# Shaping a minibinder for a DUF3793 protein

A tryptophan, the largest of the amino acids, sits on a strand of our target, a DUF3793 domain-containing protein from Eubacteriales. Its flat rings can offer a partner both a packing surface and a hydrogen bond.

Target sequence: MSLDQILAFHCAPTLVGLKPANLISHKPFEVVAATKKALEDNAIDMTLLWHCNCKDLTLVYHREKLWQHLHSPEIWGYLMVQGYPMYSALETIINHLKKRIIELKEFPHEVGLFLGYPLIDVLGFIKNNGQNCKLCGYWKVYGDEREAKCLFDSFSRARDEMCAKVNSGYSVAEILTVAS

Starting minibinder: MKKKLTEEERDELFEESMFLFADILFYQSPEGEDYITKSPEWKKQKRKYKRLKRRYGGQLSSLLDSLFGD

The two are predicted to dock like this:
Amino acid sequence: MSLDQILAFHCAPTLVGLKPANLISHKPFEVVAATKKALEDNAIDMTLLWHCNCKDLTLVYHREKLWQHLHSPEIWGYLMVQGYPMYSALETIINHLKKRIIELKEFPHEVGLFLGYPLIDVLGFIKNNGQNCKLCGYWKVYGDEREAKCLFDSFSRARDEMCAKVNSGYSVAEILTVAS
Amino acid sequence: MKKKLTEEERDELFEESMFLFADILFYQSPEGEDYITKSPEWKKQKRKYKRLKRRYGGQLSSLLDSLFGD
């Protein structure tokens, strides 16, 4: 799959500002200058969370949407208790997540918060060991099903629209430049 | 089982679990759960999890057990 196909299929909700972040697992690639500029112009950053010999794990995030999500009172308080530097810039907060992954040699459950999951759903996942969710979609829902379903539908529409444009020959750079 | 993970084995388990966990989070969608759990790649990694669980039991991450355990 091309980078444009990866971004459209896996990151469209973030690229259009509906979701704070998406995660991609990929072989190393180069981001062409036009795509990098289009992402930056839409407040989208990419940062490497972890690297192995053949694959990268990359966080693709909307700066403003992720900041707002992590700074909601309950999430902010939870991450403070977990030792996150919540008084710092967003990049420093994300770097703490990277350090946690490396130090623990484990995928910490709070990663879901960095992907835009509600705190109740992250805590529900932990409490129930990932079982008995009310709804399984873009994440496992333990809280309000109706609200989650509305969000999931909007994510799927964004994905389908962007994938259709990429499949018809548009780059993500072209799609984001026109749509802005 | 009394075997401890070597540093290399722990790093390998961590590496494999990171990509499996990212794949689950990454591909979860209304239609994606069945795609993920039925894919040849998921089945391959679940077999690897089962082999490591049998050999090293209590040394595996509880998060991996939440994802793959039965």

Every structure and outcome here was computed, with no affinity measurements behind them. In each round, a script mutated the parent, meaning the best binder so far. The first parent, a 70-residue helical design, had no reliably predicted position on the target.

## Round 1

The predicted verdict on Asp11→Pro/Gln28→Tyr/Leu63→Lys was destabilizing for binding. Neither parent nor variant docked convincingly, so contacts could not explain it. Proline may have strained the binder's first helix, and lysine put a charge in place of a hydrophobic side chain on its third.

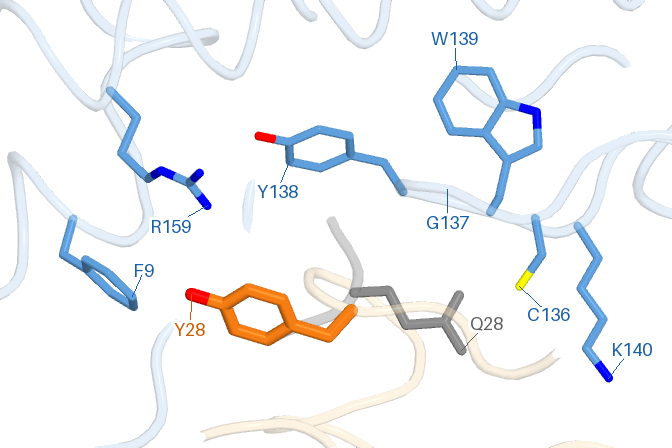
Gln28→Tyr near the target's Cys136 and Tyr138, with the old side chain gray, the new one orange and target residues blue. Dashes in these pictures mark polar contacts in a single prediction; the text counts only contacts that most of the models share.

## Round 2

With Gln28→Met/Leu63→Ile, modelled binding was flat against the parent. One mutation made a first-helix side chain less polar and the other reshaped a hydrophobic one on the third helix. The binder's placement remained uncertain, and the starting design stayed on.

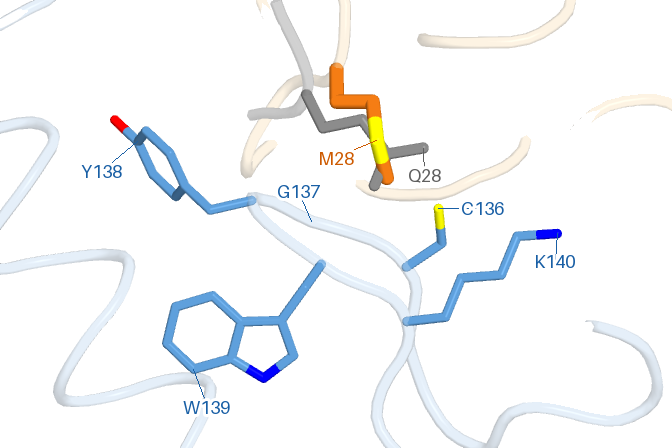
Gln28→Met beside the target's Cys136, Gly137 and Trp139.

## Round 3

If tested, Pro30→Leu/Gly32→Tyr should come out far ahead of the parent. A credible complex appeared. Leu30, at the end of the binder's first helix, packed against the target's Phe9 and Arg159. In the following loop, Tyr32 lay against the target's Gly137, Tyr138, Lys149 and Phe152 and hydrogen-bonded to Asp153.

Tyrosine plausibly suited this patch by pairing a ring for packing with a hydroxyl for the carboxylate, while losing proline may have helped the helix. Both mutations were carried forward, with their separate contributions unknown.

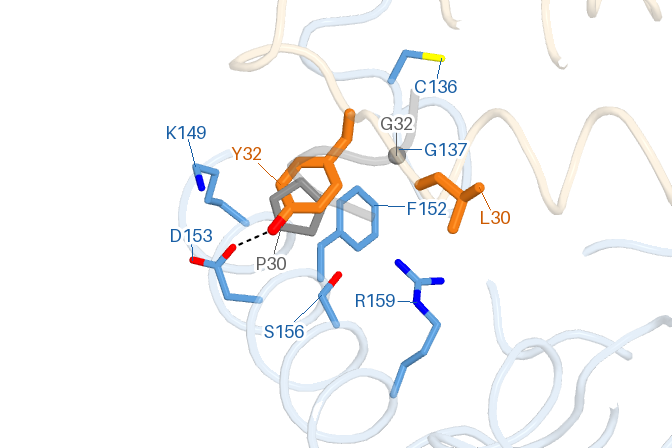
Gly32→Tyr and Pro30→Leu near the target's Phe152, Asp153 and Arg159, with the old binder overlaid on the new pose.

## Round 4

Phe21→Tyr/Gln28→Met/Ser66→Gly was predicted to make a better binder than the parent. On the first helix, Tyr21 kept phenylalanine's contacts with the target's Leu23, Phe107 and Val111. Met28 gave up a hydrogen bond to the target's Gly137 backbone but extended its packing from Cys136 to Gly137 and Trp139.

On the third helix, Gly66 lost serine's contacts with the target's Phe125 and Asn129. It kept a backbone hydrogen bond to the target's Lys140, while the binder's Leu67 lost its own. Methionine's broader packing may have helped, but no mutation was isolated. All three entered the parent.

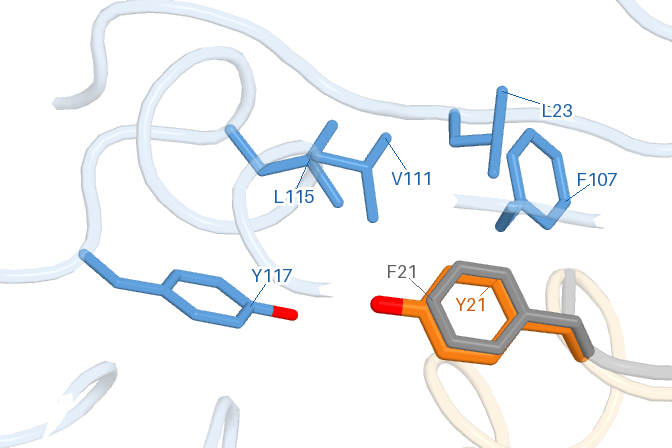
Phe21→Tyr among the target's Leu23, Phe107 and Val111.

## Round 5

The Phe14→Asn/Tyr21→Arg/Phe26→Leu variant was expected to bind far less avidly than the parent. It no longer had a dependable docking position. Phe14 had packed against the target's Trp50, Ile101, Lys105 and Glu106, Tyr21 against the patch around Phe107, and Phe26 against Phe9 and His10. Stripping three rings from the first helix probably removed too much packing, and arginine seemed ill suited to a hydrophobic patch.

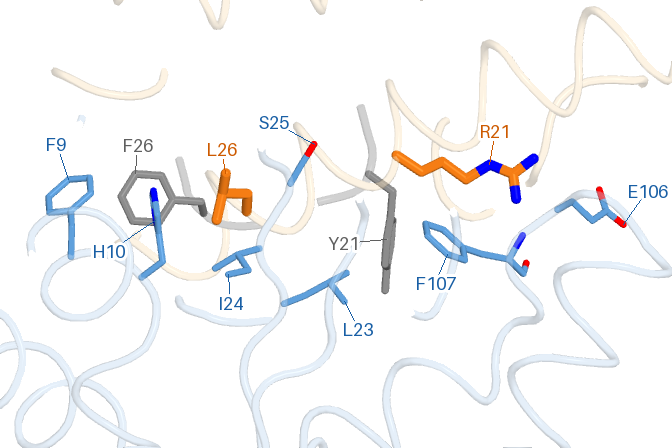
Tyr21→Arg and Phe26→Leu near the target's Phe9, His10, Leu23 and Phe107.

## Round 6

After Glu15→Asn/Lys50→Arg, the modelled interface was about as stable as before. Asn15 preserved glutamate's hydrogen bond to the target's Trp50 while shifting its packing to Cys52, suggesting that the bond did not need a charge. Position 50 on the binder's second helix made no lasting target contact either way. The parent was retained.

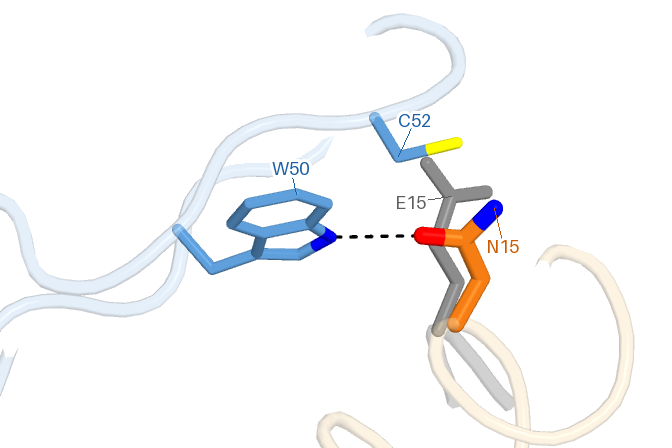
Glu15→Asn beside the target's Trp50 and Cys52.

## Round 7

The computed verdict on Phe14→Tyr/Glu15→Pro was strongly destabilizing for binding. Tyr14 traded packing on the target's Ile101 for hydrogen bonds to the backbone of Ile101 and Glu106. Pro15 touched the target's Trp50 and Cys52 but lost the hydrogen bond, and the binder's Met18 moved from Trp50 to Ile101. A mid-helix proline could have been costly, as could a hydroxyl in a snug site.

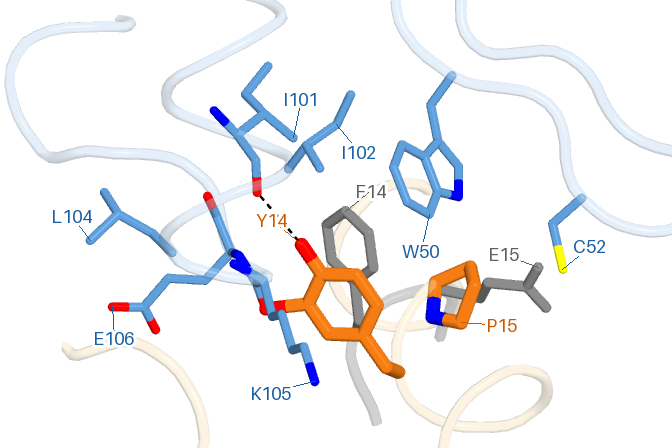
Phe14→Tyr and Glu15→Pro near the target's Trp50, Cys52 and Ile101.

## Round 8

Leu30→Arg/Ser61→Thr sent predicted binding down relative to the parent. Leucine had rested on the target's Phe9, whereas Arg30 only grazed Phe9 and Arg159, perhaps repelled by the latter's charge. The binder's Ser29 also lost its backbone hydrogen bond to Arg159, and its Tyr32 slipped off the target's Tyr138. In a binder loop, Thr61 made fuller contact with the target's Glu106, evidently not enough to compensate.

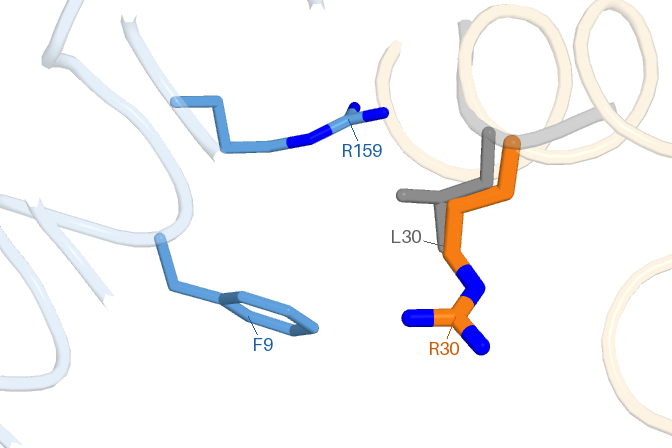
Leu30→Arg beside the target's Phe9 and Arg159.

## Round 9

Put to the test, Phe14→Tyr/Ser29→Leu would be expected to fall far behind the parent. The complex became uncertain. Ser29, late in the first helix, had touched the target's Tyr138 and hydrogen-bonded to Arg159 through both backbone and side chain. Leucine lacks that hydroxyl, though disturbing Phe14's fit against the target's Trp50 might equally have been responsible.

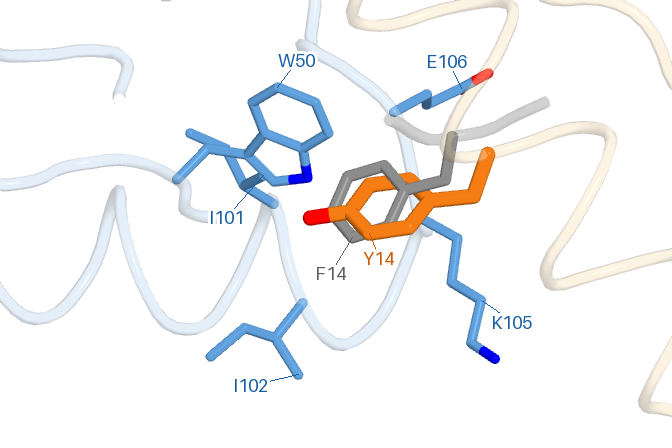
Phe14→Tyr near the target's Trp50, Ile101 and Lys105.

## Round 10

Phe26→Glu/Tyr32→His was predicted to be a poorer binder than the parent. Glu26 stayed against the target's Phe9 and His10 and added a hydrogen bond to His10. His32, however, only brushed the target's Cys136, abandoning tyrosine's packing on Gly137, Tyr138 and Phe152 and its bonds to Asp153. The binder's Glu33 also lost a salt bridge to the target's Lys149. Histidine may have been too short to span this patch.

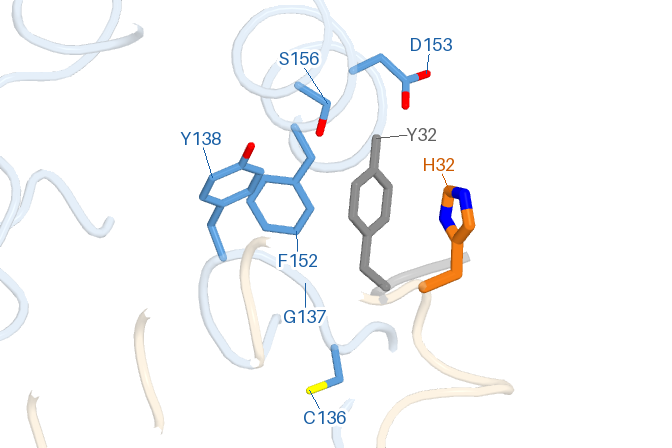
Tyr32→His near the target's Cys136, Phe152 and Asp153.

## Round 11

The Leu30→Ile/Tyr32→Trp/Gly66→Thr variant was modelled as binding much less avidly than the parent. Ile30 made only glancing contact with the target's Phe9. Trp32 reached the target's Gly137 and Phe152 but not Tyr138 or Asp153, and the binder's Glu33 again parted from Lys149. Thr66 exchanged the backbone bond to the target's Lys140 for packing on Phe125 and Asn129. With histidine, this suggested that a ring alone was insufficient at binder position 32, though neither swap came by itself.

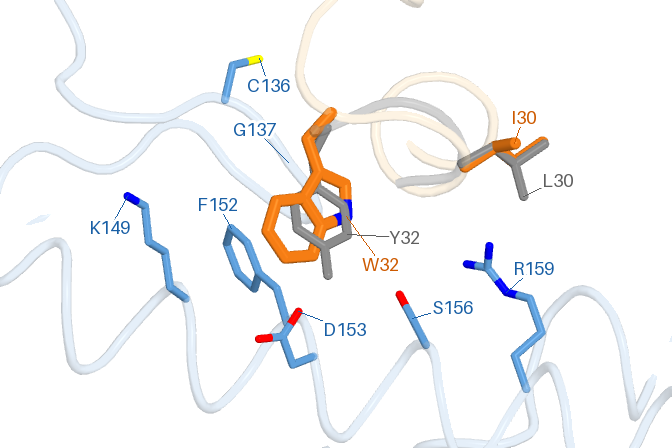
Tyr32→Trp and Leu30→Ile near the target's Phe152, Asp153 and Arg159.

## Round 12

Following Phe14→Tyr/Met28→Ser, the predicted interface was far less stable. No trustworthy arrangement remained. Serine was probably too small to replace methionine against the target's Cys136, Gly137 and Trp139. Tyr14 had now appeared in three heavy losses, which cast suspicion on its hydroxyl, although another mutation always accompanied it.

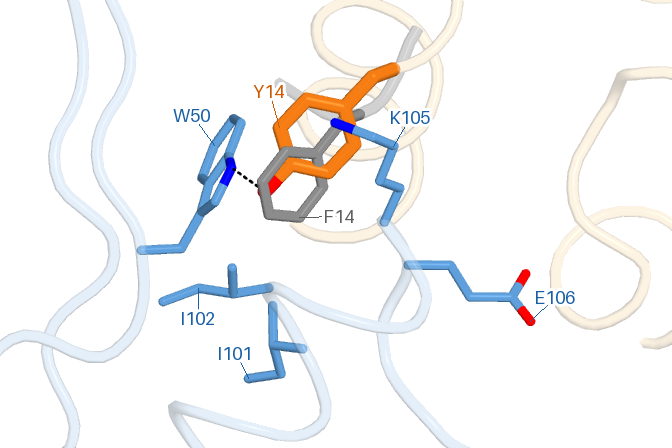
Phe14→Tyr beside the target's Trp50, Ile101 and Glu106.

## Round 13

The predicted verdict on Ile24→Met/Leu63→Ile was stabilizing for binding. First-helix position 24 had no persistent target contact before or after, and Ile63 met the same target residues as leucine: Phe107, His109 and Phe125. The binder's Leu67 left the target's Phe125 and regained its backbone bond to Lys140, while its Tyr32 lost contact with Tyr138. These small shifts did not clearly explain the gain. Both mutations were carried forward.

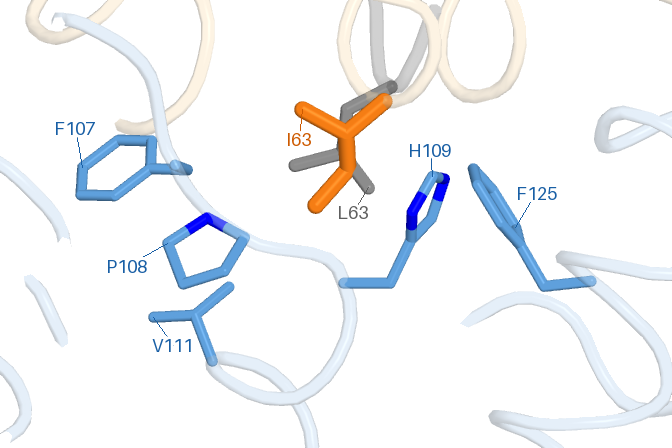
Leu63→Ile among the target's Phe107, His109 and Phe125.

## Round 14

With Tyr21→Phe/Leu30→Pro/Tyr32→Gly, computed binding dropped far below the parent's. All three restored starting residues. Phe21 kept tyrosine's contacts, but Gly32 lost the packing on the target's Leu135, Gly137 and Phe152 and the bond to Asp153. Pro30 swung from the target's Phe9 and Arg159 to Gly137, Tyr138 and Phe152. Farther away, the binder's Glu15 lost its bond to the target's Trp50. Mirroring round 3, this suggested that the Leu30 and Tyr32 pair helped seat the whole helix.

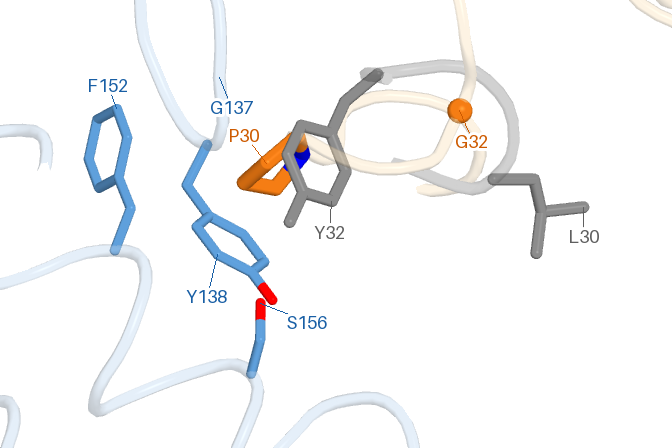
Tyr32→Gly and Leu30→Pro near the target's Gly137, Tyr138 and Phe152, with the old binder overlaid on the new pose.

## Round 15

If tested, Leu67→Val/Phe68→Tyr should trail the parent by a wide margin. Val67 packed on the target's Phe125 but lost the backbone bond to Lys140, and the binder's Leu30 let go of the target's Arg159. Position 68 stayed off the target. These changes hardly explained so large a drop, though valine's weaker helix preference may have unsettled the end of the third helix.

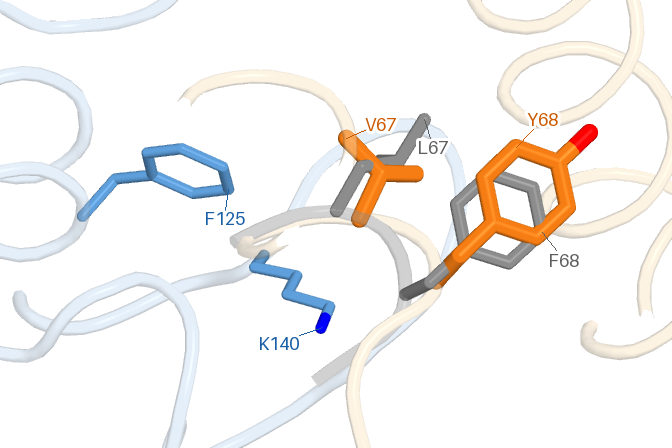
Leu67→Val and Phe68→Tyr near the target's Phe125 and Lys140.

## Round 16

Met18→Ile/Ile63→Leu was predicted to bind on par with the parent. Ile18 kept methionine's contacts with the target's Trp50, Leu57 and Phe107, and Leu63 kept those with Phe107, His109 and Phe125. Both sites appeared to tolerate a similarly sized hydrophobic side chain, so the gain in round 13 could not simply be credited to Ile63. The parent was unchanged.

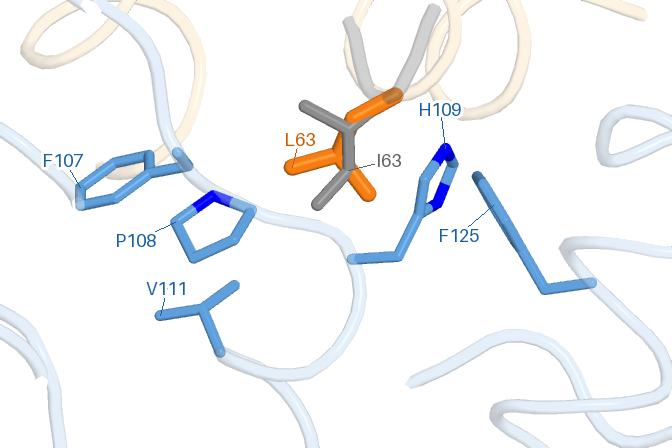
Ile63→Leu against the target's Phe107, His109 and Phe125.

## What the target wants

The best design came from round 13 and carried Phe21→Tyr/Ile24→Met/Gln28→Met/Pro30→Leu/Gly32→Tyr/Leu63→Ile/Ser66→Gly. It had a confidently modelled interface and was predicted to bind far better than the start.

Final minibinder: MKKKLTEEERDELFEESMFLYADMLFYMSLEYEDYITKSPEWKKQKRKYKRLKRRYGGQLSSILDGLFGD

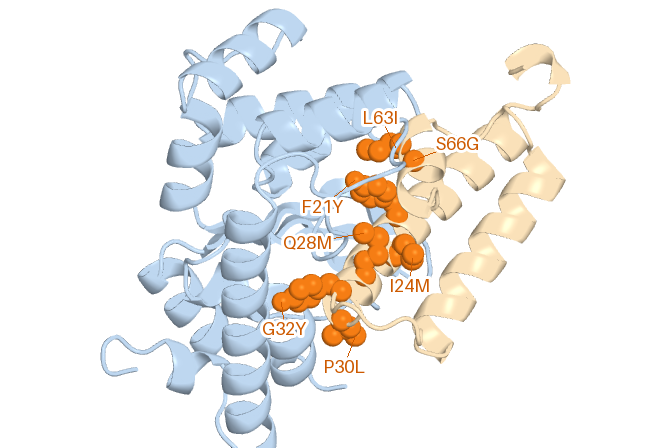
The final complex, with the target pale blue, the binder pale orange and side chains that differ from the start as orange spheres.

The predictions favor a first helix with a broad hydrophobic face. The binder's Phe14, Phe19 and Met18 (or Ile18) surround the target's Trp50, which also hydrogen-bonds to Glu or Asn at binder position 15. An aromatic ring at binder position 21 covers the target's Leu23, Phe107 and Val111, while the binder's Phe26 and Leu30 meet Phe9 and its Met28 rests on Cys136.

In the following loop, they favor Tyr32, which packs on the target's Phe152 and bonds to Asp153. Further polar links join the binder's Asp11, Asp23 and Ser29 to the target's Lys105, Ser25 and Arg159, respectively. The third helix supplies Ile or Leu at position 63, with backbone bonds from positions 66 and 67 to the target's Lys140.

Because mutations always came in groups, the warnings are inferences. The predictions argue against proline in the first helix, replacing Phe14 even with tyrosine, positive charge at binder positions 21 and 30, and giving up Tyr32 for either glycine or a different ring.